The target is sporulation protein YabP from an Oscillospiraceae bacterium, possibly a single domain of it: MNIQSERQIHEIHVGMRKEMSITGVSEVISFDETSVSLKSLCGEMTIEGNDLKLGVLDIDKGVVTLSGRIDTIYYSTETTEEKRGFFSKLFR

The starting design is a 92-residue minibinder: SSSLYENLKSGNYEVSLEEAIEILREKFGKDNKELLEKAFKVMEEWKKGKAEPGSYVFISKDGKEKIYILVSKSGKELYISIGNVLLYLKLQ

In silico complex, binder last:
């Protein structure tokens, strides 16, 4: 009997820069009205903006939605670790 | 008891701390007392400005009931996720 890995999908959809849905979410790391950071299947991502509010938070299904003014969406894999390693290389 | 809590559908609801406590008691009742006590502790610490920012996940012994709590980075906002319902609270 073959062992088959279960696959999940990480996607983001942005509507009019005012609404956003995100799948494949395992954790919301931090939140306030100007930023949301979360862990996805494809790495840590951050949404920056203004008046950010969560609409749906269903961790069992891995779904997060939010509303507000969306200014920036970016991924940062291991941001703290990456930043530390980068600076270490610079100072050698 | 209150039909208001029986009529909560999926969605995001801004509520007071007292309303959130009533909603959680209605949904989880005496069958999940330990789960409720853990959630209430975080909510009370949040009201006092003492809750650490981040996510808190409480799961019932049988795995069928979960309460997710997010405390904002500023400590002034709280989300409580219970199934398809998201409760939003903020300090004055």
């Amino acid at each position: 009997m073959n062992i088959q890995s279960e696959r999940q999908i990480h996607e983001i959809h942005v509507g009019m820069r005012k609404e956003m849905s995100i799948t494949g979410v395992s954790e919301v790391i931090s939140f306030d009205e100007t930023s949301v950071s979360l862990k996805s299947l494809c790495g840590e991502m951050t949404i920056e903006g203004n008046d950010l509010k969560l609409g749906v938070l269903d961790i069992d299904k891995g779904v997060v939605t939010l509303s507000g003014r969306i200014d920036t969406i970016y991924y940062s894999t291991e941001t703290t670790e990456e930043k530390r390693g980068f600076f270490s290389k610079l100072f050698r | 008891s209150s039909s208001l809590y029986e009529n909560l559908k999926s969605g995001n609801y801004e509520v007071s701390l007292e309303e959130a406590i009533e909603i959680l008691r209605e949904k989880f009742g005496k069958d999940n007392k330990e789960l409720l006590e853990k959630a209430f502790k975080v909510m009370e610490e949040w009201k006092k400005g003492k809750a650490e920012p981040g996510s808190y996940v409480f799961i019932s012994k049988d795995g069928k009931e979960k309460i997710y709590i997010l405390v904002s980075k500023s400590g002034k906002e709280l989300y409580i996720s219970i199934g398809n319902v998201l409760l939003y609270l903020k300090l004055q």

The site lies along two stretches of the target, E27 to E33 and K53 to D60, mostly in strands. It offers hydrophobic side chains (V28, F31, L54, L57, I59), backbone groups available for hydrogen bonding, and charges such as E33, K53 and D60. Nothing here is measured: every structure and outcome is a computed prediction.

Each mutant is built on and compared with the incumbent, the best design so far. Changed positions always belong to the binder, and the target's residues are marked as such.

Problem: What follows from changing E to D at position 14 (strand 1) and L to M at position 78 (strand 4)?

Solution: The pair is predicted to boost binding, and both changes enter the incumbent. Position 14 has no lasting target contact before or after, and M78 only grazes target F31. Binder E77 even loses its salt bridge to target K53, so the contacts leave the gain unexplained.

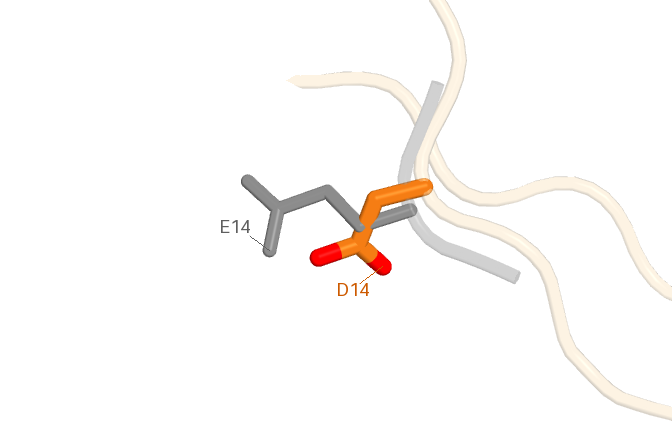
E to D at position 14, with no target residue near enough to draw; close-ups show old side chains in gray, new ones in orange and target residues in blue. Throughout, dashed lines are the polar contacts of just the one model drawn; the text counts only contacts that most of the models share.

Problem: How does a mutant fare with L to M at position 70 and V to M at position 71 (strand 3), plus G to V at position 83 (a loop)?

Solution: Predicted binding is greatly diminished. M70 rests against target V28, F31 and L57 just as leucine does, and the other positions stay peripheral. The contacts offer no explanation, though valine may strain a loop that suits flexible glycine.

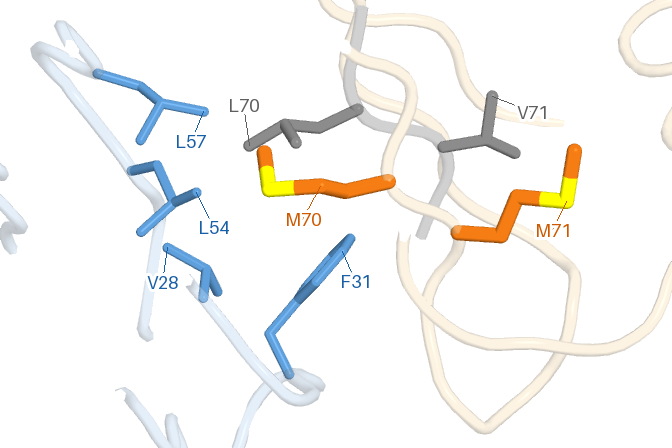
L to M at position 70 and V to M at position 71, with target V28, F31, L54 and L57.

Problem: What about E to V at position 77 (strand 4) with K to Y at position 90 (strand 5)?

Solution: These changes are predicted to diminish binding. V77 keeps the contact with target F31 and removes a negative charge near target E33, but Y90 gives up lysine's salt bridge to E33. That loss may outweigh the relief from repulsion.

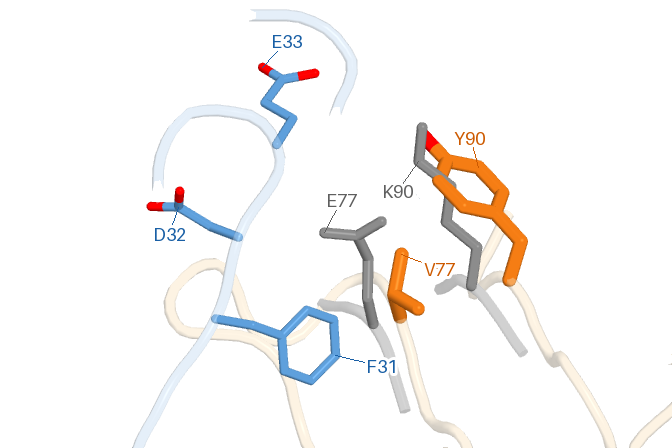
E to V at position 77 and K to Y at position 90, with target F31, D32 and E33.

Problem: What happens with K to E at position 73 (a loop), E to D at position 77 and L to Y at position 86 (strand 5)?

Solution: The mutant is predicted to diminish binding sharply. Position 73 loses its salt bridge to target D32 and its hydrogen bond to target S35, and the shorter D77 hardly reaches target F31. Y86 trades target L54 for V56, and the pose shifts. Placing an acid beside D32 plausibly contributes.

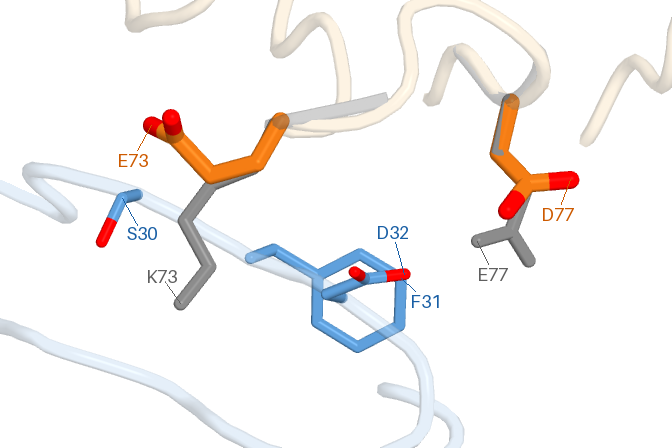
K to E at position 73 and E to D at position 77, with target S30, F31 and D32 and the old binder laid onto the new pose.

Problem: What results from K to R at position 66 (strand 3), K to L at position 73 and E to Y at position 77?

Solution: Binding is predicted to diminish. R66 preserves the salt bridge to target D60, while Y77 leaves target F31 and hydrogen bonds to E33. L73 keeps its backbone hydrogen bond to F31 but cannot pair with target D32 or S35, a possible source of the cost.

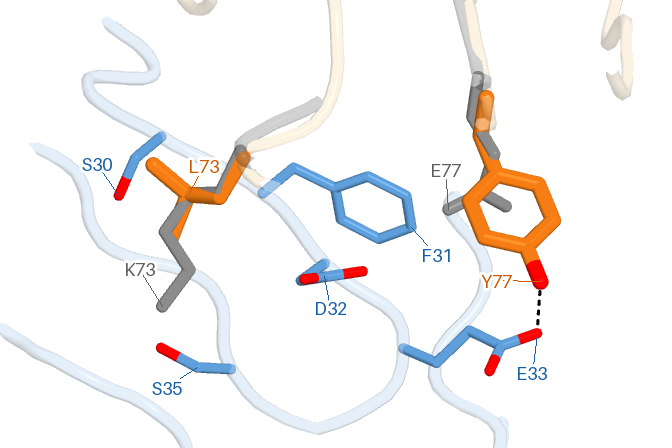
K to L at position 73 and E to Y at position 77, with target S30 to E33 and S35.

Problem: Consider L to P at position 70, S to V at position 72 (a loop) and Y to R at position 79 (strand 4). What is the effect?

Solution: The prediction is greatly diminished binding, with no reliable placement of the binder. All the original residues touch target F31, and Y79 also hydrogen bonds to the backbone of target L54. Proline, lacking a backbone NH, may additionally disrupt strand 3.

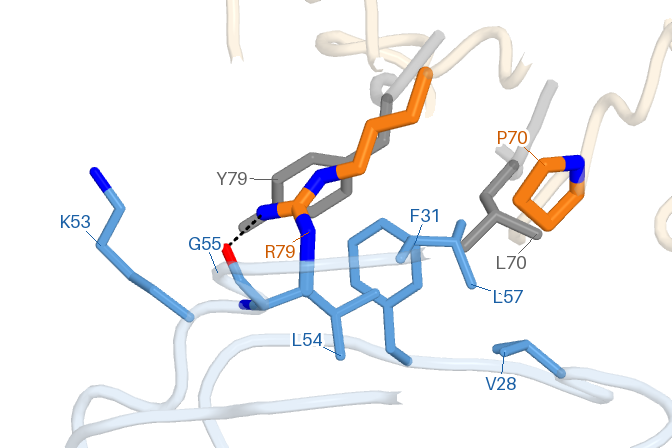
Y to R at position 79 and L to P at position 70, with target V28, F31, K53, L54, G55 and L57.

Problem: How do Y to R at position 79, G to K at position 83 and L to Y at position 86 act together?

Solution: They are predicted to diminish binding severely. R79 hydrogen bonds to the backbone at target L54 and G55 but loses target F31, while Y86 again leaves L54. Binder N12 also loses its hydrogen bond to L54. Polar bonds seem a poor substitute for covering this hydrophobic patch.

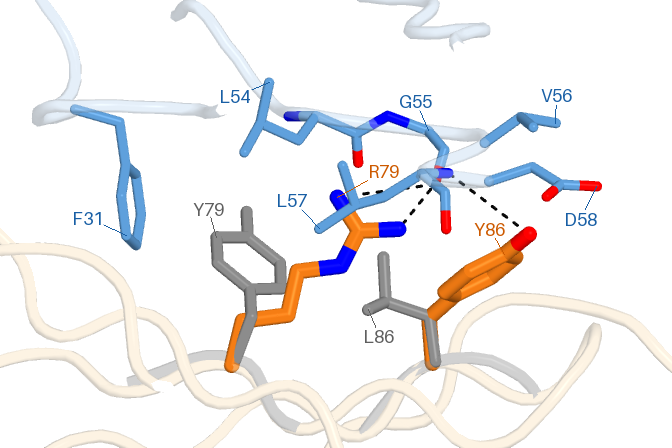
Y to R at position 79 and L to Y at position 86, with target F31 and L54 to D58 and the old binder laid onto the new pose.

Problem: What do K to L at position 73 and L to F at position 86 do?

Solution: They diminish predicted binding. L73 again forfeits the polar links to target D32 and S35. Like tyrosine, F86 lies against target V56 instead of L54, suggesting that a ring fits differently from leucine here. Either change could be responsible.

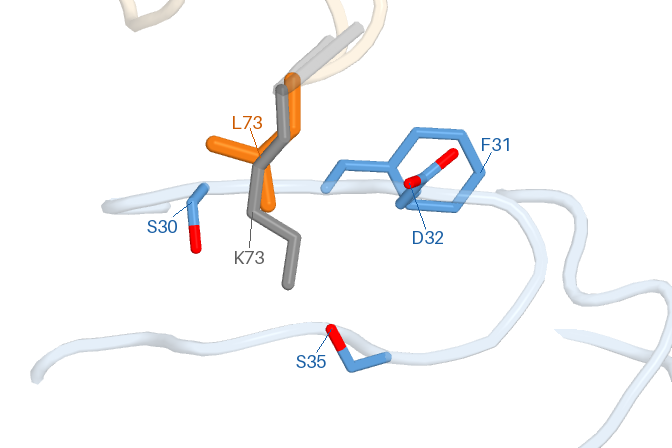
K to L at position 73, with target S30, F31, D32 and S35.

Problem: What comes of K to E at position 48 (helix 2), V to E at position 57 (strand 2) and L to V at position 70?

Solution: This mutant is predicted to boost binding and becomes the incumbent. Position 48 makes no lasting target contact, and binder E57 merely brushes target I59. The smaller V70 keeps target V28 and F31 but lets go of target L57. Valine suits strands and may seat the sheet better, though the contacts show no clear cause.

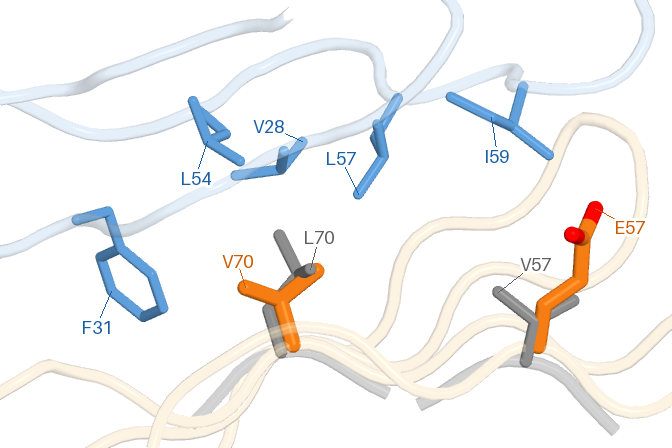
L to V at position 70 and V to E at position 57, with target V28, F31, L54, L57 and I59.

Problem: How does the design respond to K to Y at position 66 and Y to D at position 88 (strand 5)?

Solution: Predicted binding is essentially unchanged, so the incumbent stays. Y66 exchanges the salt bridge to target D60 for a hydrogen bond to target D58. D88 forms a salt bridge with target K53, which tyrosine only skims. Gains and losses may cancel.

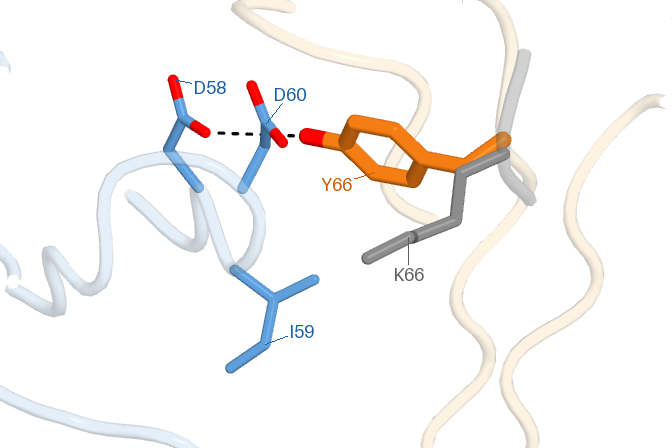
K to Y at position 66, with target D58, I59 and D60.

Problem: What is the result of S to F at position 72 with L to F at position 86?

Solution: Binding is predicted to diminish drastically, and no dependable pose emerges. In the incumbent, S72 sits against target F31 and L86 against target L54 and L57. F86 has appeared in a mutant that still docks, so crowding by F72 is the likelier cause.

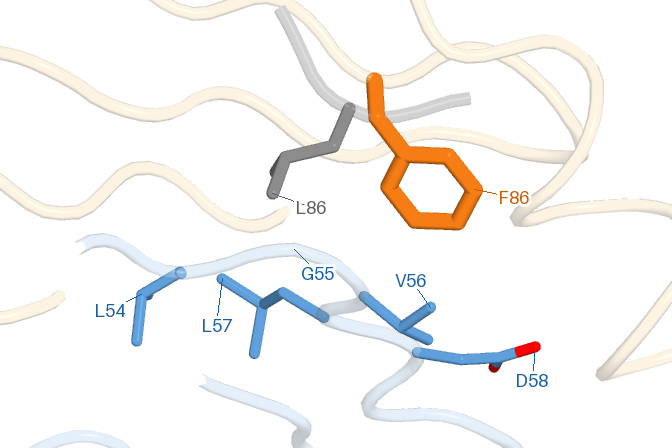
L to F at position 86, with target L54 to D58 and the mutant laid onto the earlier design's pose.

Problem: Where do Y to F at position 68 (strand 3) and K to L at position 90 lead?

Solution: They are predicted to diminish binding greatly. F68 still meets target L57 and I59, but lacks the hydroxyl with which Y68 now hydrogen bonds to the backbone of target V28. Position 90 gives up only a faint contact with target E33, so the missing hydroxyl is the main suspect.

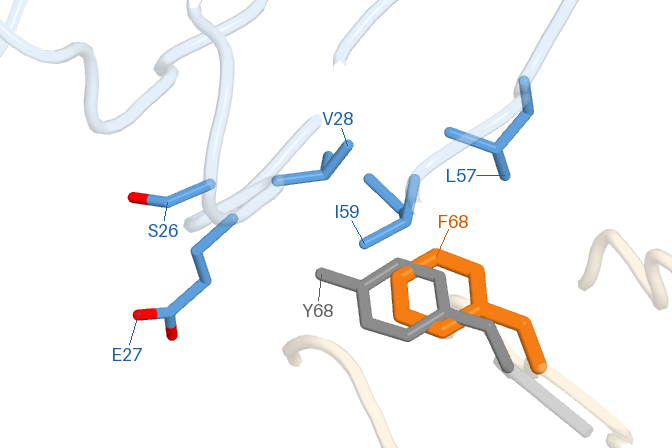
Y to F at position 68, with target S26, E27, V28, L57 and I59.

Problem: What about N to L at position 12 (strand 1) with Y to A at position 68?

Solution: Predicted binding is steeply diminished. L12 loses asparagine's hydrogen bond to the backbone of target L54. A68 loses the bond to target V28 and nearly all contact with target L57 and I59, probably leaving a gap over hydrophobic surface.

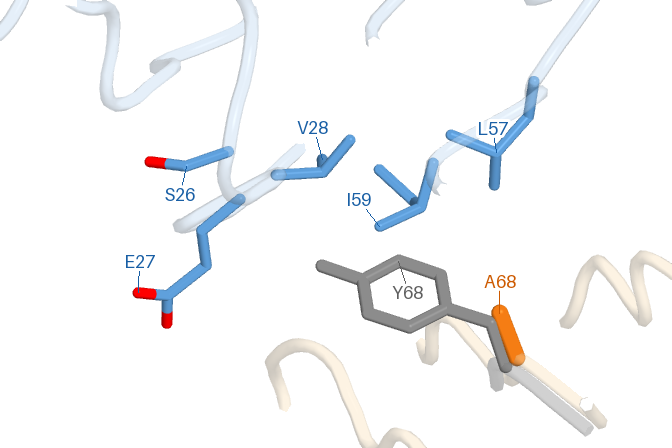
Y to A at position 68, with target S26, E27, V28, L57 and I59.

Problem: What follows from S to R at position 72 and K to H at position 73?

Solution: The pair is predicted to diminish binding by a wide margin. R72 adds hydrogen bonds to the backbone at target D32 and L52, but H73 loses the salt bridge to D32. Binder E77 also comes off target F31, perhaps displaced by the long arginine.

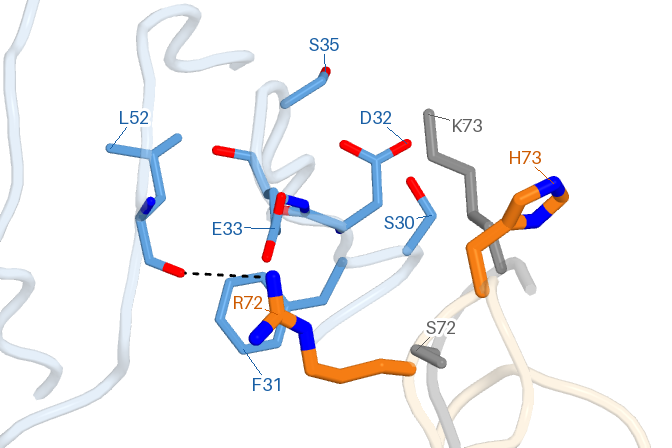
K to H at position 73 and S to R at position 72, with target S30 to E33, S35 and L52.

Problem: How does a mutant with Y to W at position 68 and Y to F at position 79 behave?

Solution: It is predicted to diminish binding severely and has no trustworthy pose. Both positions stay aromatic, but the hydroxyls that reach the backbone at target V28 and L54 are gone. They may help fix the binder's alignment, and tryptophan's bulk could add to the loss.

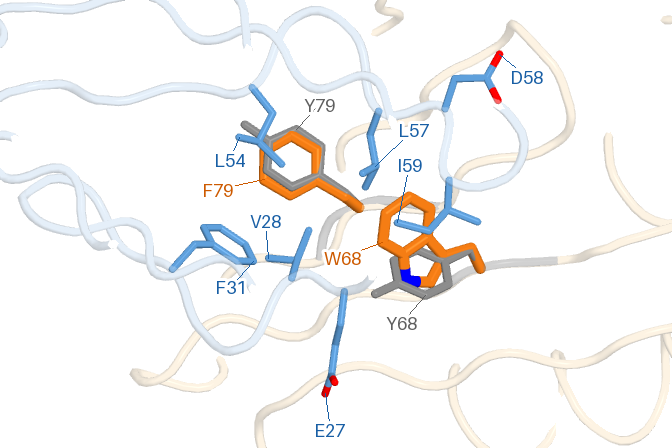
Y to W at position 68 and Y to F at position 79, with target E27, V28, F31, L54 and L57 to I59, the mutant laid onto the earlier design's pose.

Problem: What happens with Y to L at position 68, S to A at position 72 and S to P at position 81 (strand 4)?

Solution: The changes greatly diminish predicted binding. L68 still touches target L57 and I59, A72 target F31, and P81 target L57. However, the hydrogen bonds from position 68 to the target V28 backbone and from position 81 to the target L57 backbone vanish. Nonpolar contact alone appears insufficient.

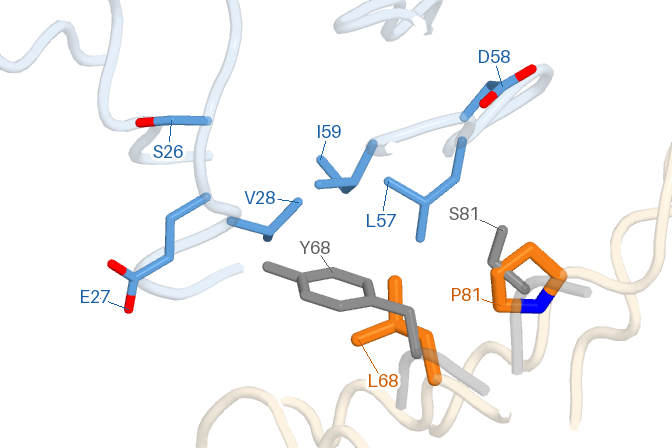
Y to L at position 68 and S to P at position 81, with target S26 to V28 and L57 to I59.

Problem: What do V to E at position 70 and S to E at position 72 bring?

Solution: They are predicted to diminish binding drastically, leaving the pose unresolved. Both original residues rest against target F31, and V70 against target V28 too. Burying carboxylates there, near the acidic target D32 and E33, is probably costly.

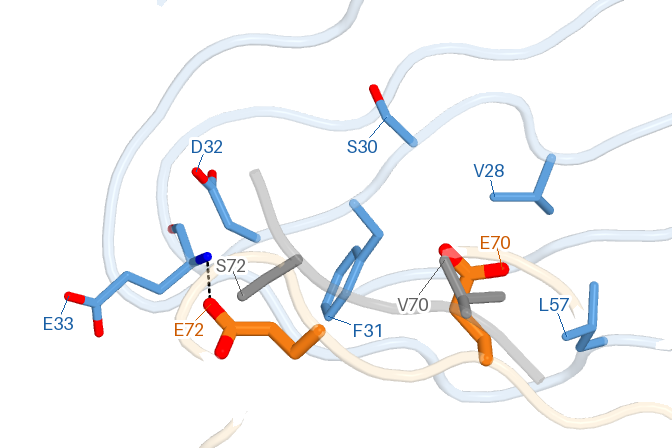
V to E at position 70 and S to E at position 72, with target V28, S30 to E33 and L57.

Problem: What is the effect of N to V at position 12 with E to R at position 77?

Solution: The pair is predicted to boost binding and is carried into the incumbent. V12 replaces the hydrogen bond to target L54 with a nonpolar contact at target G55, so that bond seems dispensable. R77 keeps target F31 and turns repulsion from target E33 into a salt bridge, a plausible source of the gain.

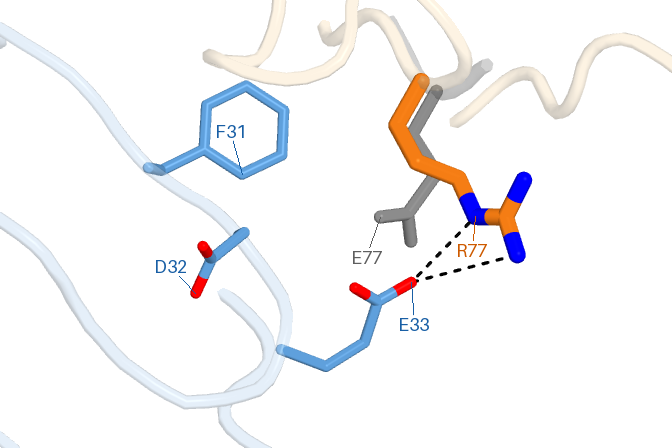
E to R at position 77, with target F31, D32 and E33.

Problem: What comes of R to E at position 77 with Y to W at position 88?

Solution: Binding is predicted to diminish. E77 again faces the like charge of target E33 and loses target F31, while W88 lies against target K53 as tyrosine does. Binder V70 also leaves F31, and a salt bridge from binder D14 to K53 breaks. This supports a positive charge at position 77, though tryptophan may share the blame.

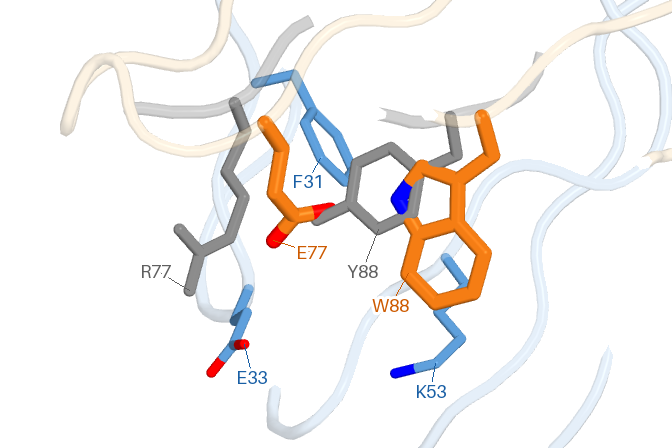
R to E at position 77 and Y to W at position 88, with target F31, E33 and K53.

The best design overall carries V12, D14, E48, E57, V70, R77 and M78. It is predicted to boost binding greatly over the start, with a confidently modelled interface. Its sequence is: SSSLYENLKSGVYDVSLEEAIEILREKFGKDNKELLEKAFKVMEEWKEGKAEPGSYEFISKDGKEKIYIVVSKSGKRMYISIGNVLLYLKLQ

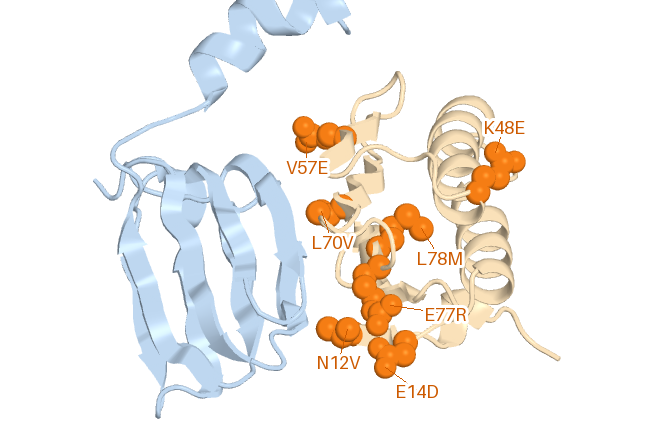
The whole final complex, with the target in pale blue, the binder in pale orange and side chains that differ from the start as orange spheres.

Since changes always come in groups, the roles of single positions remain inferences. At the center, the predictions favor compact binder side chains, V70 and S72, against target F31, with L86 over target L54 and L57. They also favor hydroxyls that reach the target backbone: binder Y68 to V28, Y79 to L54 and S81 to L57. Both tyrosines cover hydrophobic surface as well.

At the rim, they favor complementary charges: binder R77 beside target E33, and D14 near target K53. Binder K66 pairs with target D60 but appears replaceable. Lysine fares best at position 73, although the final model keeps only its backbone hydrogen bond to target F31.

The predictions disfavor replacing either central tyrosine, adding bulk at position 72, or putting rings at position 86. They also count against proline in the contacting strands and acids near target F31, D32 and E33.